Side-chain swaps in a minibinder against an anti-sigma factor antagonist

The target is an anti-sigma factor antagonist from Streptomyces.

Target sequence: MLRMTSVRGKVRLDQQERVAVITPFGDVDLHNLADVEEVFAQVLSDTSTDATLLDLSEVTFADSTFLNQLIQMLSDHTSLARPLVLTGPLQSAVRRLLEITGIDTVLPLADTAHEGLQQLRTVDISATRGHTPAAGI

Starting binder: NPIYEYSAKELIRILLKPVRRRKRILREELEARRRKGISGEETEDIKNIYRLLEDFEKQLEKLLAR

Structure prediction before any mutation:
Amino acid sequence: MLRMTSVRGKVRLDQQERVAVITPFGDVDLHNLADVEEVFAQVLSDTSTDATLLDLSEVTFADSTFLNQLIQMLSDHTSLARPLVLTGPLQSAVRRLLEITGIDTVLPLADTAHEGLQQLRTVDISATRGHTPAAGI
Amino acid sequence: NPIYEYSAKELIRILLKPVRRRKRILREELEARRRKGISGEETEDIKNIYRLLEDFEKQLEKLLAR
């Protein structure tokens, strides 16, 4: 898709090689819910990318609306076996939100977008990144 | 690691446990404040965090049921 550097509402969509880079900025709330949902859907349908980086460093405020979308995004990426990394550095309101919900303990958060891109390069994006773990007991 | 090694349902189950624990802790704090007659902005902030966790828990349970 050649509309790689698009800005819609408070969400920027870029592409770095085969990585979709989503950069929401400012307040992420009900006012821009549709824009965020549209970008997430566009990325999942785009065959020119095979991994996603969500850059949270420019988000100044987020609420439960963004959390709900984030969980849906995580679930969709897991179902499609599509790599996803979240990146900081987080501003304080966003860090608190992720800490309160526990999301920070279960997902890799790279310190910067650069580190996130490096992590995605070390993953086998093309076919298998490993397997779904067997049930642990 | 930036990549999930779990199914979507396993990830949701991993998130639910700490969410429910934190809800319980906040509920107990709110009950203690009520017994002591403590109100004000800090207590309202705790109520808002509790509601956030309630909404998040409901969303996780909805996703898990799909």

Every structure here is predicted, and every verdict on binding is computed from those structures rather than measured.

With Ser7Asp/Glu10Met/Gln59Asn in place, the target is predicted to be engaged about as well as by the starting design, which stays as the template for further swaps. Binder Asn59 rests against target Asn68 as the longer glutamine did, and neither Asp7 nor Met10 finds a steady partner. The pose shifts: binder Asp55 gains a hydrogen bond to target Ser64 while binder Arg22 lets go of target Ile100, perhaps an even trade.

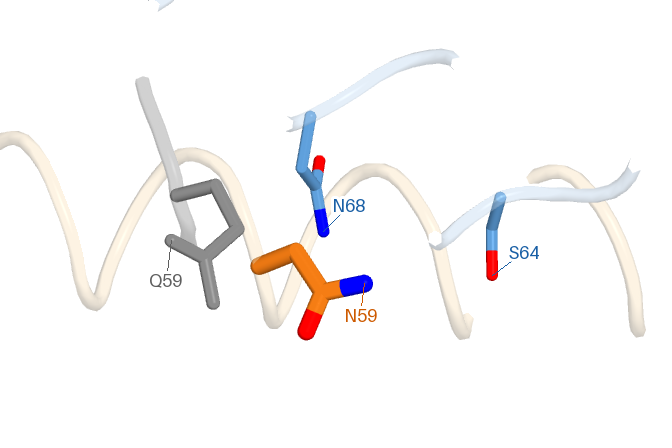
Gln59Asn beside target Ser64 and Asn68, with the old side chain gray, the new one orange and target residues blue. Dashes in these pictures mark polar contacts in a single prediction; the text follows the consensus of the predictions, so the two can differ.

Glu5Trp/Ile14Leu/Ile49Tyr/Phe56Gln weakens predicted binding, and the binder can no longer be placed reliably. In the template's second helix, Phe56 sits among target Leu67, Ile71, Thr101 and Ile103, and binder Ile49 leans on target Ile100. A polar amide in that largely hydrophobic patch is a plausible culprit, though the other swaps may contribute.

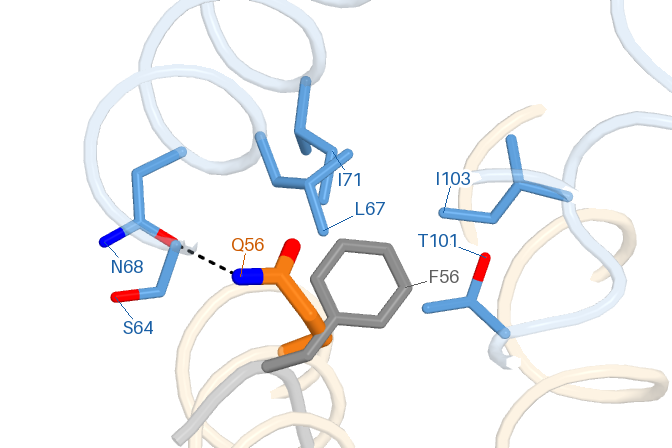
Phe56Gln with target Ser64, Leu67, Asn68, Ile71, Thr101 and Ile103.

With Asn1Phe/Glu5Met, the binder is expected to rank alongside the template, which is kept. Both positions lie in the N-terminal loop and start without a steady contact. Phe1 only grazes target Val123 and Met5 stays free, so the added hydrophobic surface goes mostly unused.

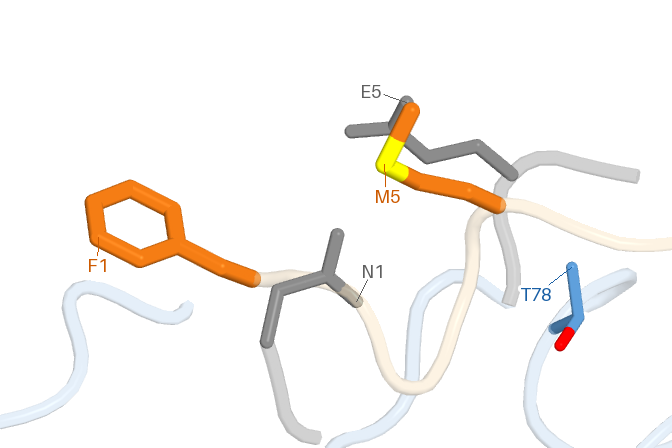
Asn1Phe/Glu5Met near target Thr78, with the old binder laid onto the new pose.

With Tyr4Met/Glu5Trp/Leu15Met/Phe56Trp in place, modelled engagement is poorer than with the template, and the pose is uncertain. The swaps alter binder Tyr4, which lay against target Thr78, and Leu15 of the first helix, which covered target Ile103 and Val106. Tryptophan keeps position 56 aromatic but may be too bulky there; its effect is not isolated.

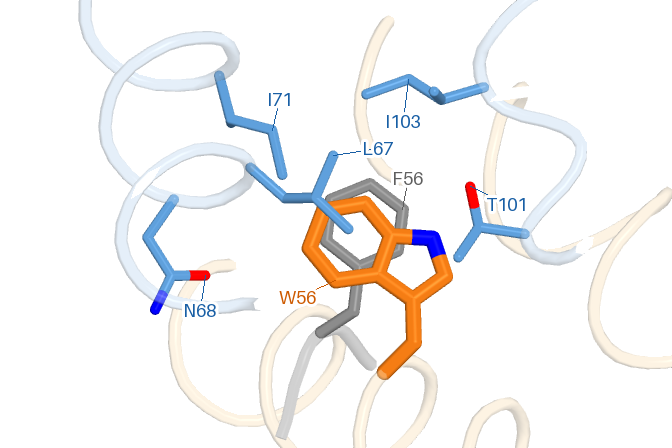
Phe56Trp with target Leu67, Asn68, Ile71, Thr101 and Ile103.

Leu11Phe/Arg22Leu weakens computed binding and leaves no dependable pose. In the template's first helix, Leu11 meets target Val106 and Leu107, while binder Arg22 hydrogen-bonds to the backbone of target Glu99 and Ile100. A leucine side chain cannot make those bonds, and a rigid ring may fit badly at 11; either could matter.

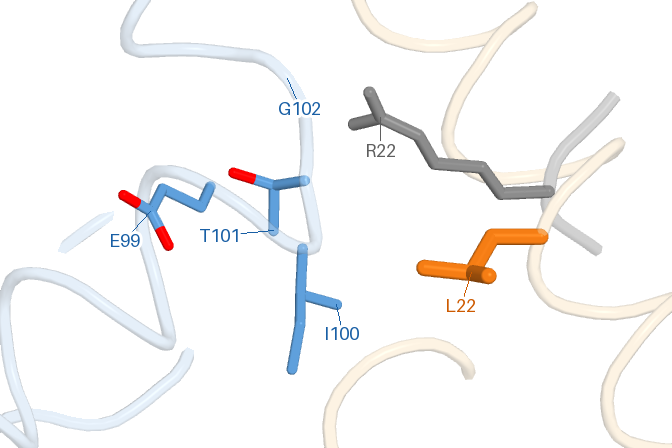
Arg22Leu beside target Glu99 through Gly102.

With Phe56Tyr/Gln59Tyr, the binder is predicted to rank below the template. Its placement is unresolved, so only the old contacts guide us. Tyr56 would bring a hydroxyl into the patch around target Leu67 and Ile71, where burial without a partner is costly, and Tyr59 might crowd target Asn68.

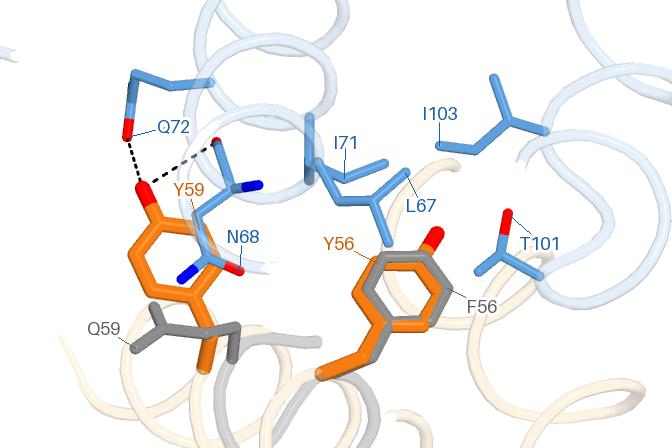
Phe56Tyr/Gln59Tyr with target Leu67, Asn68, Ile71, Gln72, Thr101 and Ile103.

With Tyr4Glu/Arg22Ile/Leu52Asn/Leu60Ile in place, predicted engagement is far worse, with no trustworthy pose. All four binder positions touched the target, at Thr78, Ile100, Leu97 and Ile71 respectively. Asn52 makes a hydrophobic contact polar, and both new isoleucines put beta branches into helices, so the damage may be cumulative.

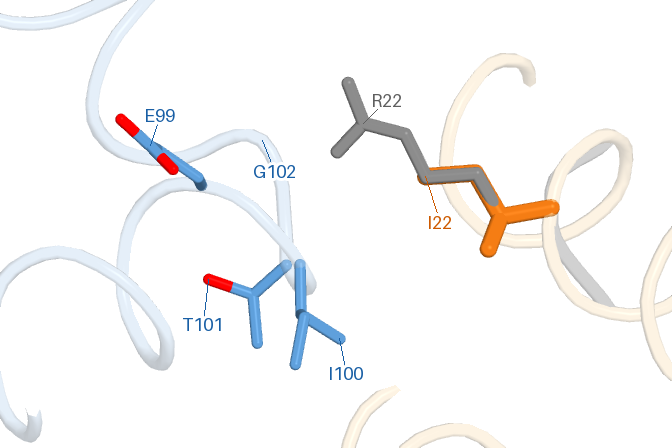
Arg22Ile laid onto the template's pose, beside target Glu99 through Gly102.

Asn1Ser/Tyr4Ala strengthens predicted binding, and this variant becomes the template. Binder Ala4 still reaches target Thr78, while Ser1 merely brushes target Pro108. Between them, binder Pro2 gains a main-chain hydrogen bond with target Leu84 and settles against target Leu120 and Val123. Shedding the bulky ring may let the loop lie closer, although binder Arg22 and Phe56 lose their packing against target Ile100 and Ile103 respectively.

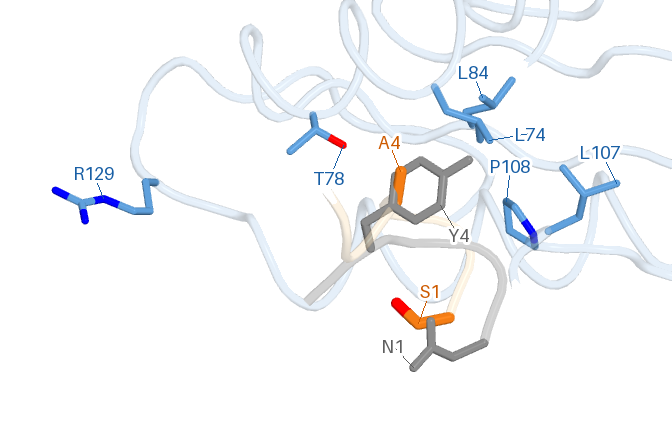
Asn1Ser/Tyr4Ala with target Leu74, Thr78, Leu84, Leu107, Pro108 and Arg129.

With Tyr6Phe/Leu11Met/Arg22Pro/Gln59Phe, the binder is expected to rank far below the template, and its position on the target is unclear. Arg22 has little target contact in this template, so the likelier trouble there is proline disrupting the first helix. Phe59 also cannot keep the glutamine's hydrogen bond to target Ser64, and Met11 reshapes the surface facing target Leu74 and Val106.

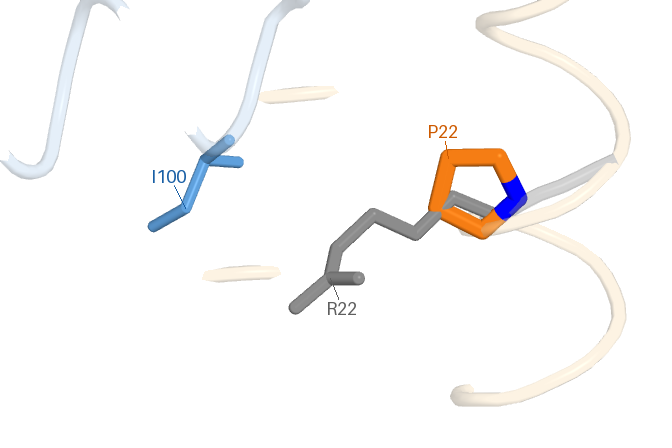
Arg22Pro laid onto the template's pose, beside target Ile100.

With Val19Ile/Leu52Phe/Phe56Leu in place, modelled engagement is much poorer, and no convincing pose emerges. In the template, Val19 skims target Thr101, Leu52 meets target Leu97, and Phe56 covers target Leu67, Ile71 and Thr101. Every replacement is still hydrophobic, which suggests that this surface cares about shape and where the bulk sits.

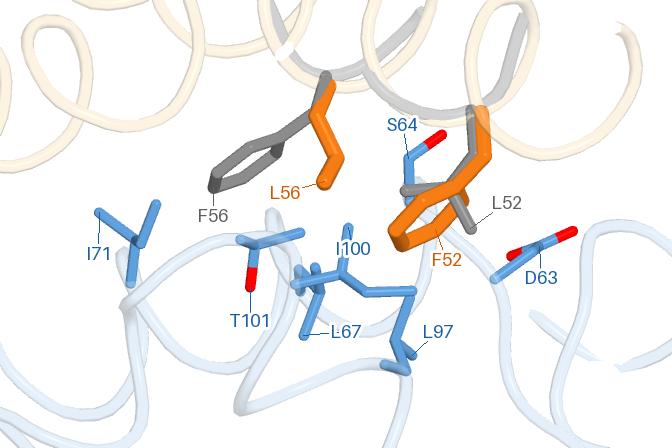
Leu52Phe/Phe56Leu laid onto the template's pose, with target residues including Leu67, Ile71, Leu97 and Thr101.

Pro2Leu/Leu26Ala/Gln59Ile strengthens computed binding and is carried forward. Binder Ile59 gives up the hydrogen bond to target Ser64 but lies against both Ser64 and Asn68. Binder Leu2 similarly loses the main-chain bond to target Leu84 and adds contact with Val85. Position 26 stays off the interface, while binder Leu52 picks up target Ile100 and Thr101. Broader packing may outweigh the lost bonds, but no single swap can take the credit.

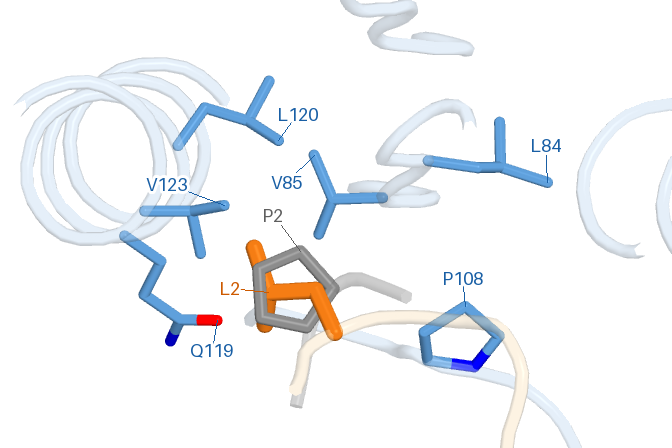
Pro2Leu with target Leu84, Val85, Pro108, Gln119, Leu120 and Val123.

With Lys36Ala/Leu63His, the binder is predicted to rank above the template and replaces it. Near the end of the second helix, His63 keeps the leucine's contact with target Ile71, adds Gln72 and hydrogen-bonds to Asn68. An imidazole can both pack and bond, which seems to suit this polar rim of the hydrophobic patch. Binder position 36 has no steady contact, making His63 the likelier contributor. Elsewhere, binder Ile12 gains target Ile71, and Leu2 leaves target Gln119, Leu120 and Val123.

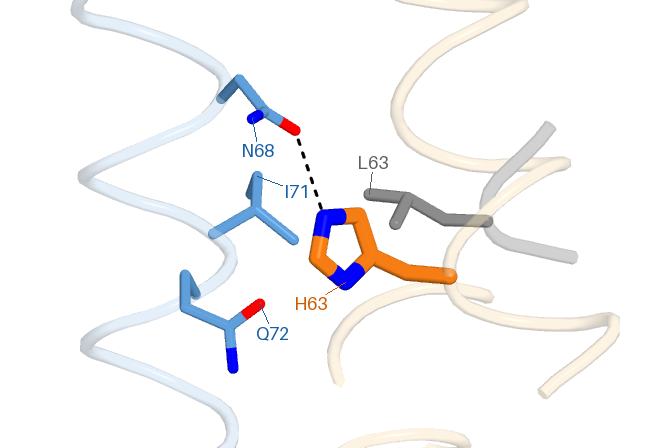
Leu63His with target Asn68, Ile71 and Gln72.

With Ile3Ser/Ala4Asp in place, the target is expected to be engaged about as well as by the template, which stands. Binder Ile3 lay against target Leu74 and Leu107, whereas serine only skims Val106 and Pro108; binder position 4 is free either way. New contacts from binder Leu52 to target Thr101 and binder Ile59 to target Leu67 may compensate.

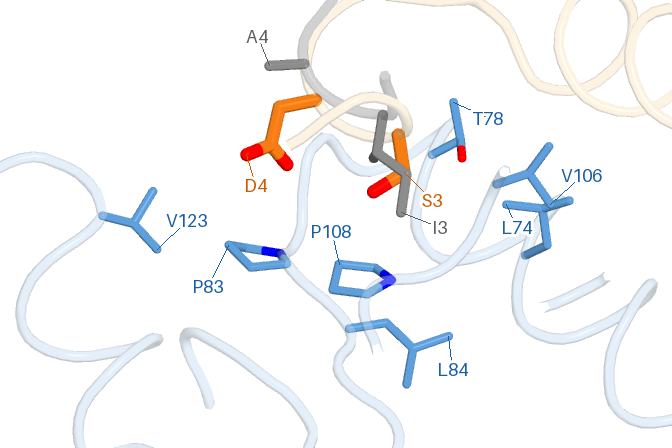
Ile3Ser/Ala4Asp with target residues including Leu74, Thr78, Val106 and Pro108.

Leu2His/Ile3Phe/Leu15Asn weakens predicted binding. Neither new loop residue holds the target. Binder Asn15 hydrogen-bonds to the backbone of target Thr101 and Gly102, but forfeits the leucine's packing against Gly102 and Val106. The new bonds probably fail to repay the lost hydrophobic contact and the cost of stripping water from an amide.

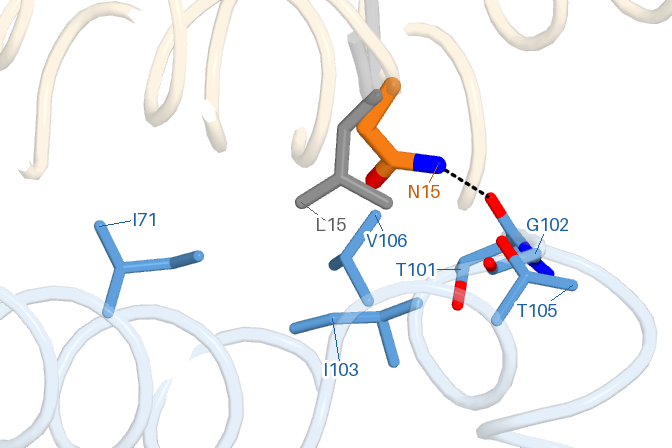
Leu15Asn with target Ile71, Thr101, Gly102, Ile103, Thr105 and Val106.

With Ser1Trp/Leu2Tyr/Ile12Tyr, the binder's computed rank falls below the template's. Binder Tyr12 keeps target Ile71 and adds hydrogen bonds to Asn68 and Gln72, while Tyr2 reaches target Val123 and Trp1 grazes target Gln119. The pose shifts, however, and binder Ile3, Ala8 and Leu52 lose target Leu74, Thr78 and Ile100 respectively. With both gains and losses, the contacts do not clearly explain the result.

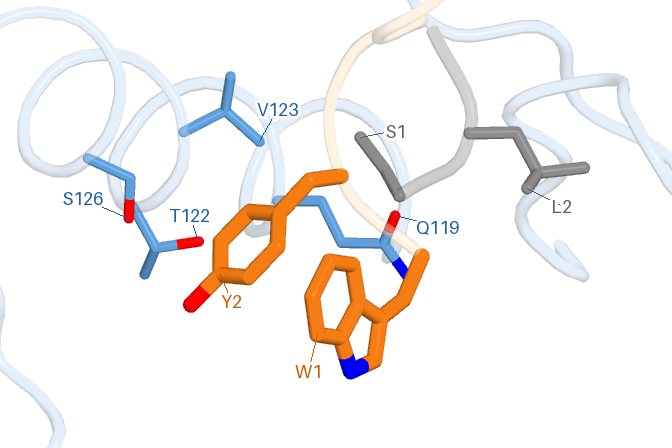
Ser1Trp/Leu2Tyr near target Gln119, Thr122, Val123 and Ser126, with the old binder laid onto the new pose.

With Ile3Met/Leu11Arg/Arg22Tyr/Leu53Val in place, modelled engagement roughly matches the template's, and the swaps are not kept. Binder Arg11 retains target Leu74 and Val106, presumably through its aliphatic stem, and hydrogen-bonds to the Val106 backbone. That may offset the losses: Met3 disengages, Tyr22 drops the bonds to target Glu99 and Ile100, and Val53 scarcely reaches target Ile100. The bonds from position 22 thus appear dispensable, at least in this combination.

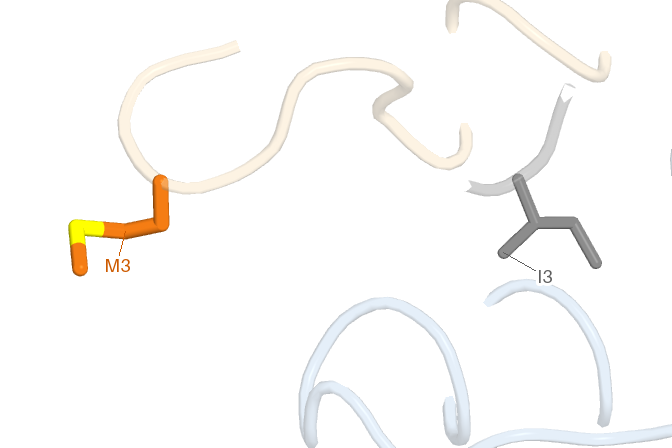
Ile3Met, with the old binder laid onto the new pose and no target residue near enough to draw.

Ala4Asp/Val19Ala/Arg22Lys/Glu29Ala strengthens predicted binding and is adopted. Binder Lys22 keeps the hydrogen bond to the backbone of target Ile100, though not Glu99, and the other new residues make no steady contact. The gains lie elsewhere: binder Leu15 reaches target Ile103, and binder Leu52 and Ile59 both reach target Leu67. The alanines may favor the first helix or let the binder seat more closely, but the swapped residues' own contacts do not explain the improvement.

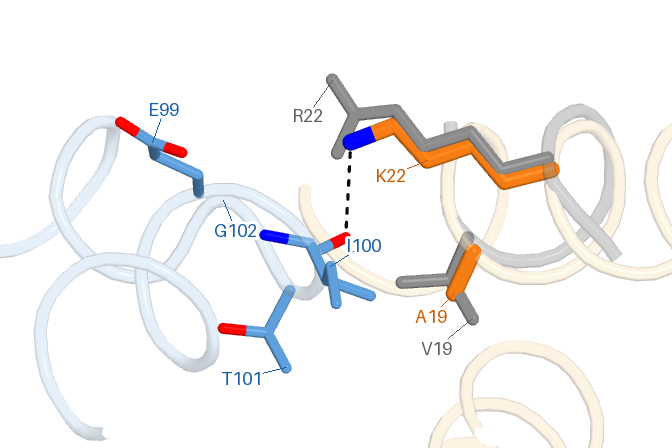
Val19Ala/Arg22Lys beside target Glu99 through Gly102.

This last variant is the best overall, predicted to bind far better than the start and with a confidently modelled interface. Relative to the start it carries Asn1Ser/Pro2Leu/Tyr4Asp/Val19Ala/Arg22Lys/Leu26Ala/Glu29Ala/Lys36Ala/Gln59Ile/Leu63His.

Final binder: SLIDEYSAKELIRILLKPARRKKRIAREALEARRRAGISGEETEDIKNIYRLLEDFEKILEKHLAR

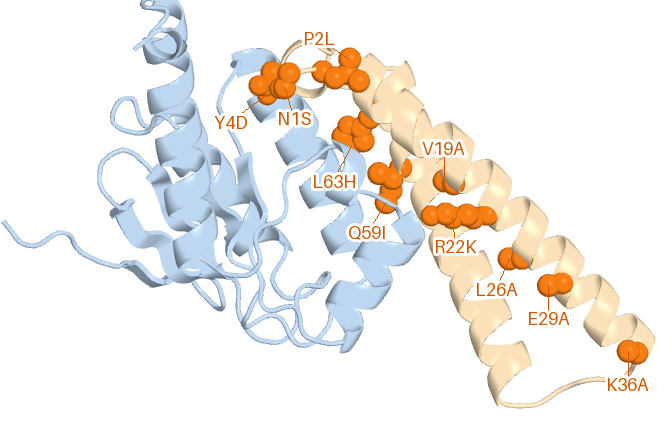
The final complex, with the target pale blue, the binder pale orange and side chains that differ from the start as orange spheres.

The predictions favor two helices presenting a closely fitted hydrophobic face. On the binder's second helix, that means phenylalanine at 56 against target Leu67, Ile71, Thr101 and Ile103, flanked by aliphatic side chains: 49, 52 and 53 around target Ile100, and 59 and 60 on target Ile71. On the first helix, the best design sets Ala8 against target Ser75 and Thr78, Ile12 against target Ile71, and Leu11, Ile14 and Leu15 around target Val106. Hydrogen bonds suit the edges, with His63 reaching target Asn68 and, less critically, Lys22 reaching the target backbone at Ile100.

The predictions disfavor every variant that replaces binder Phe56, whether with glutamine, tryptophan, tyrosine or leucine. They also argue against asparagine at 15 or 52 and proline at 22, although all these swaps come in company, so the blame is inferred. Contacts from the N-terminal loop come and go, and adding aromatic bulk there brings no predicted gain. Extra hydrogen bonds appear to help only when the packing of the two helices is preserved.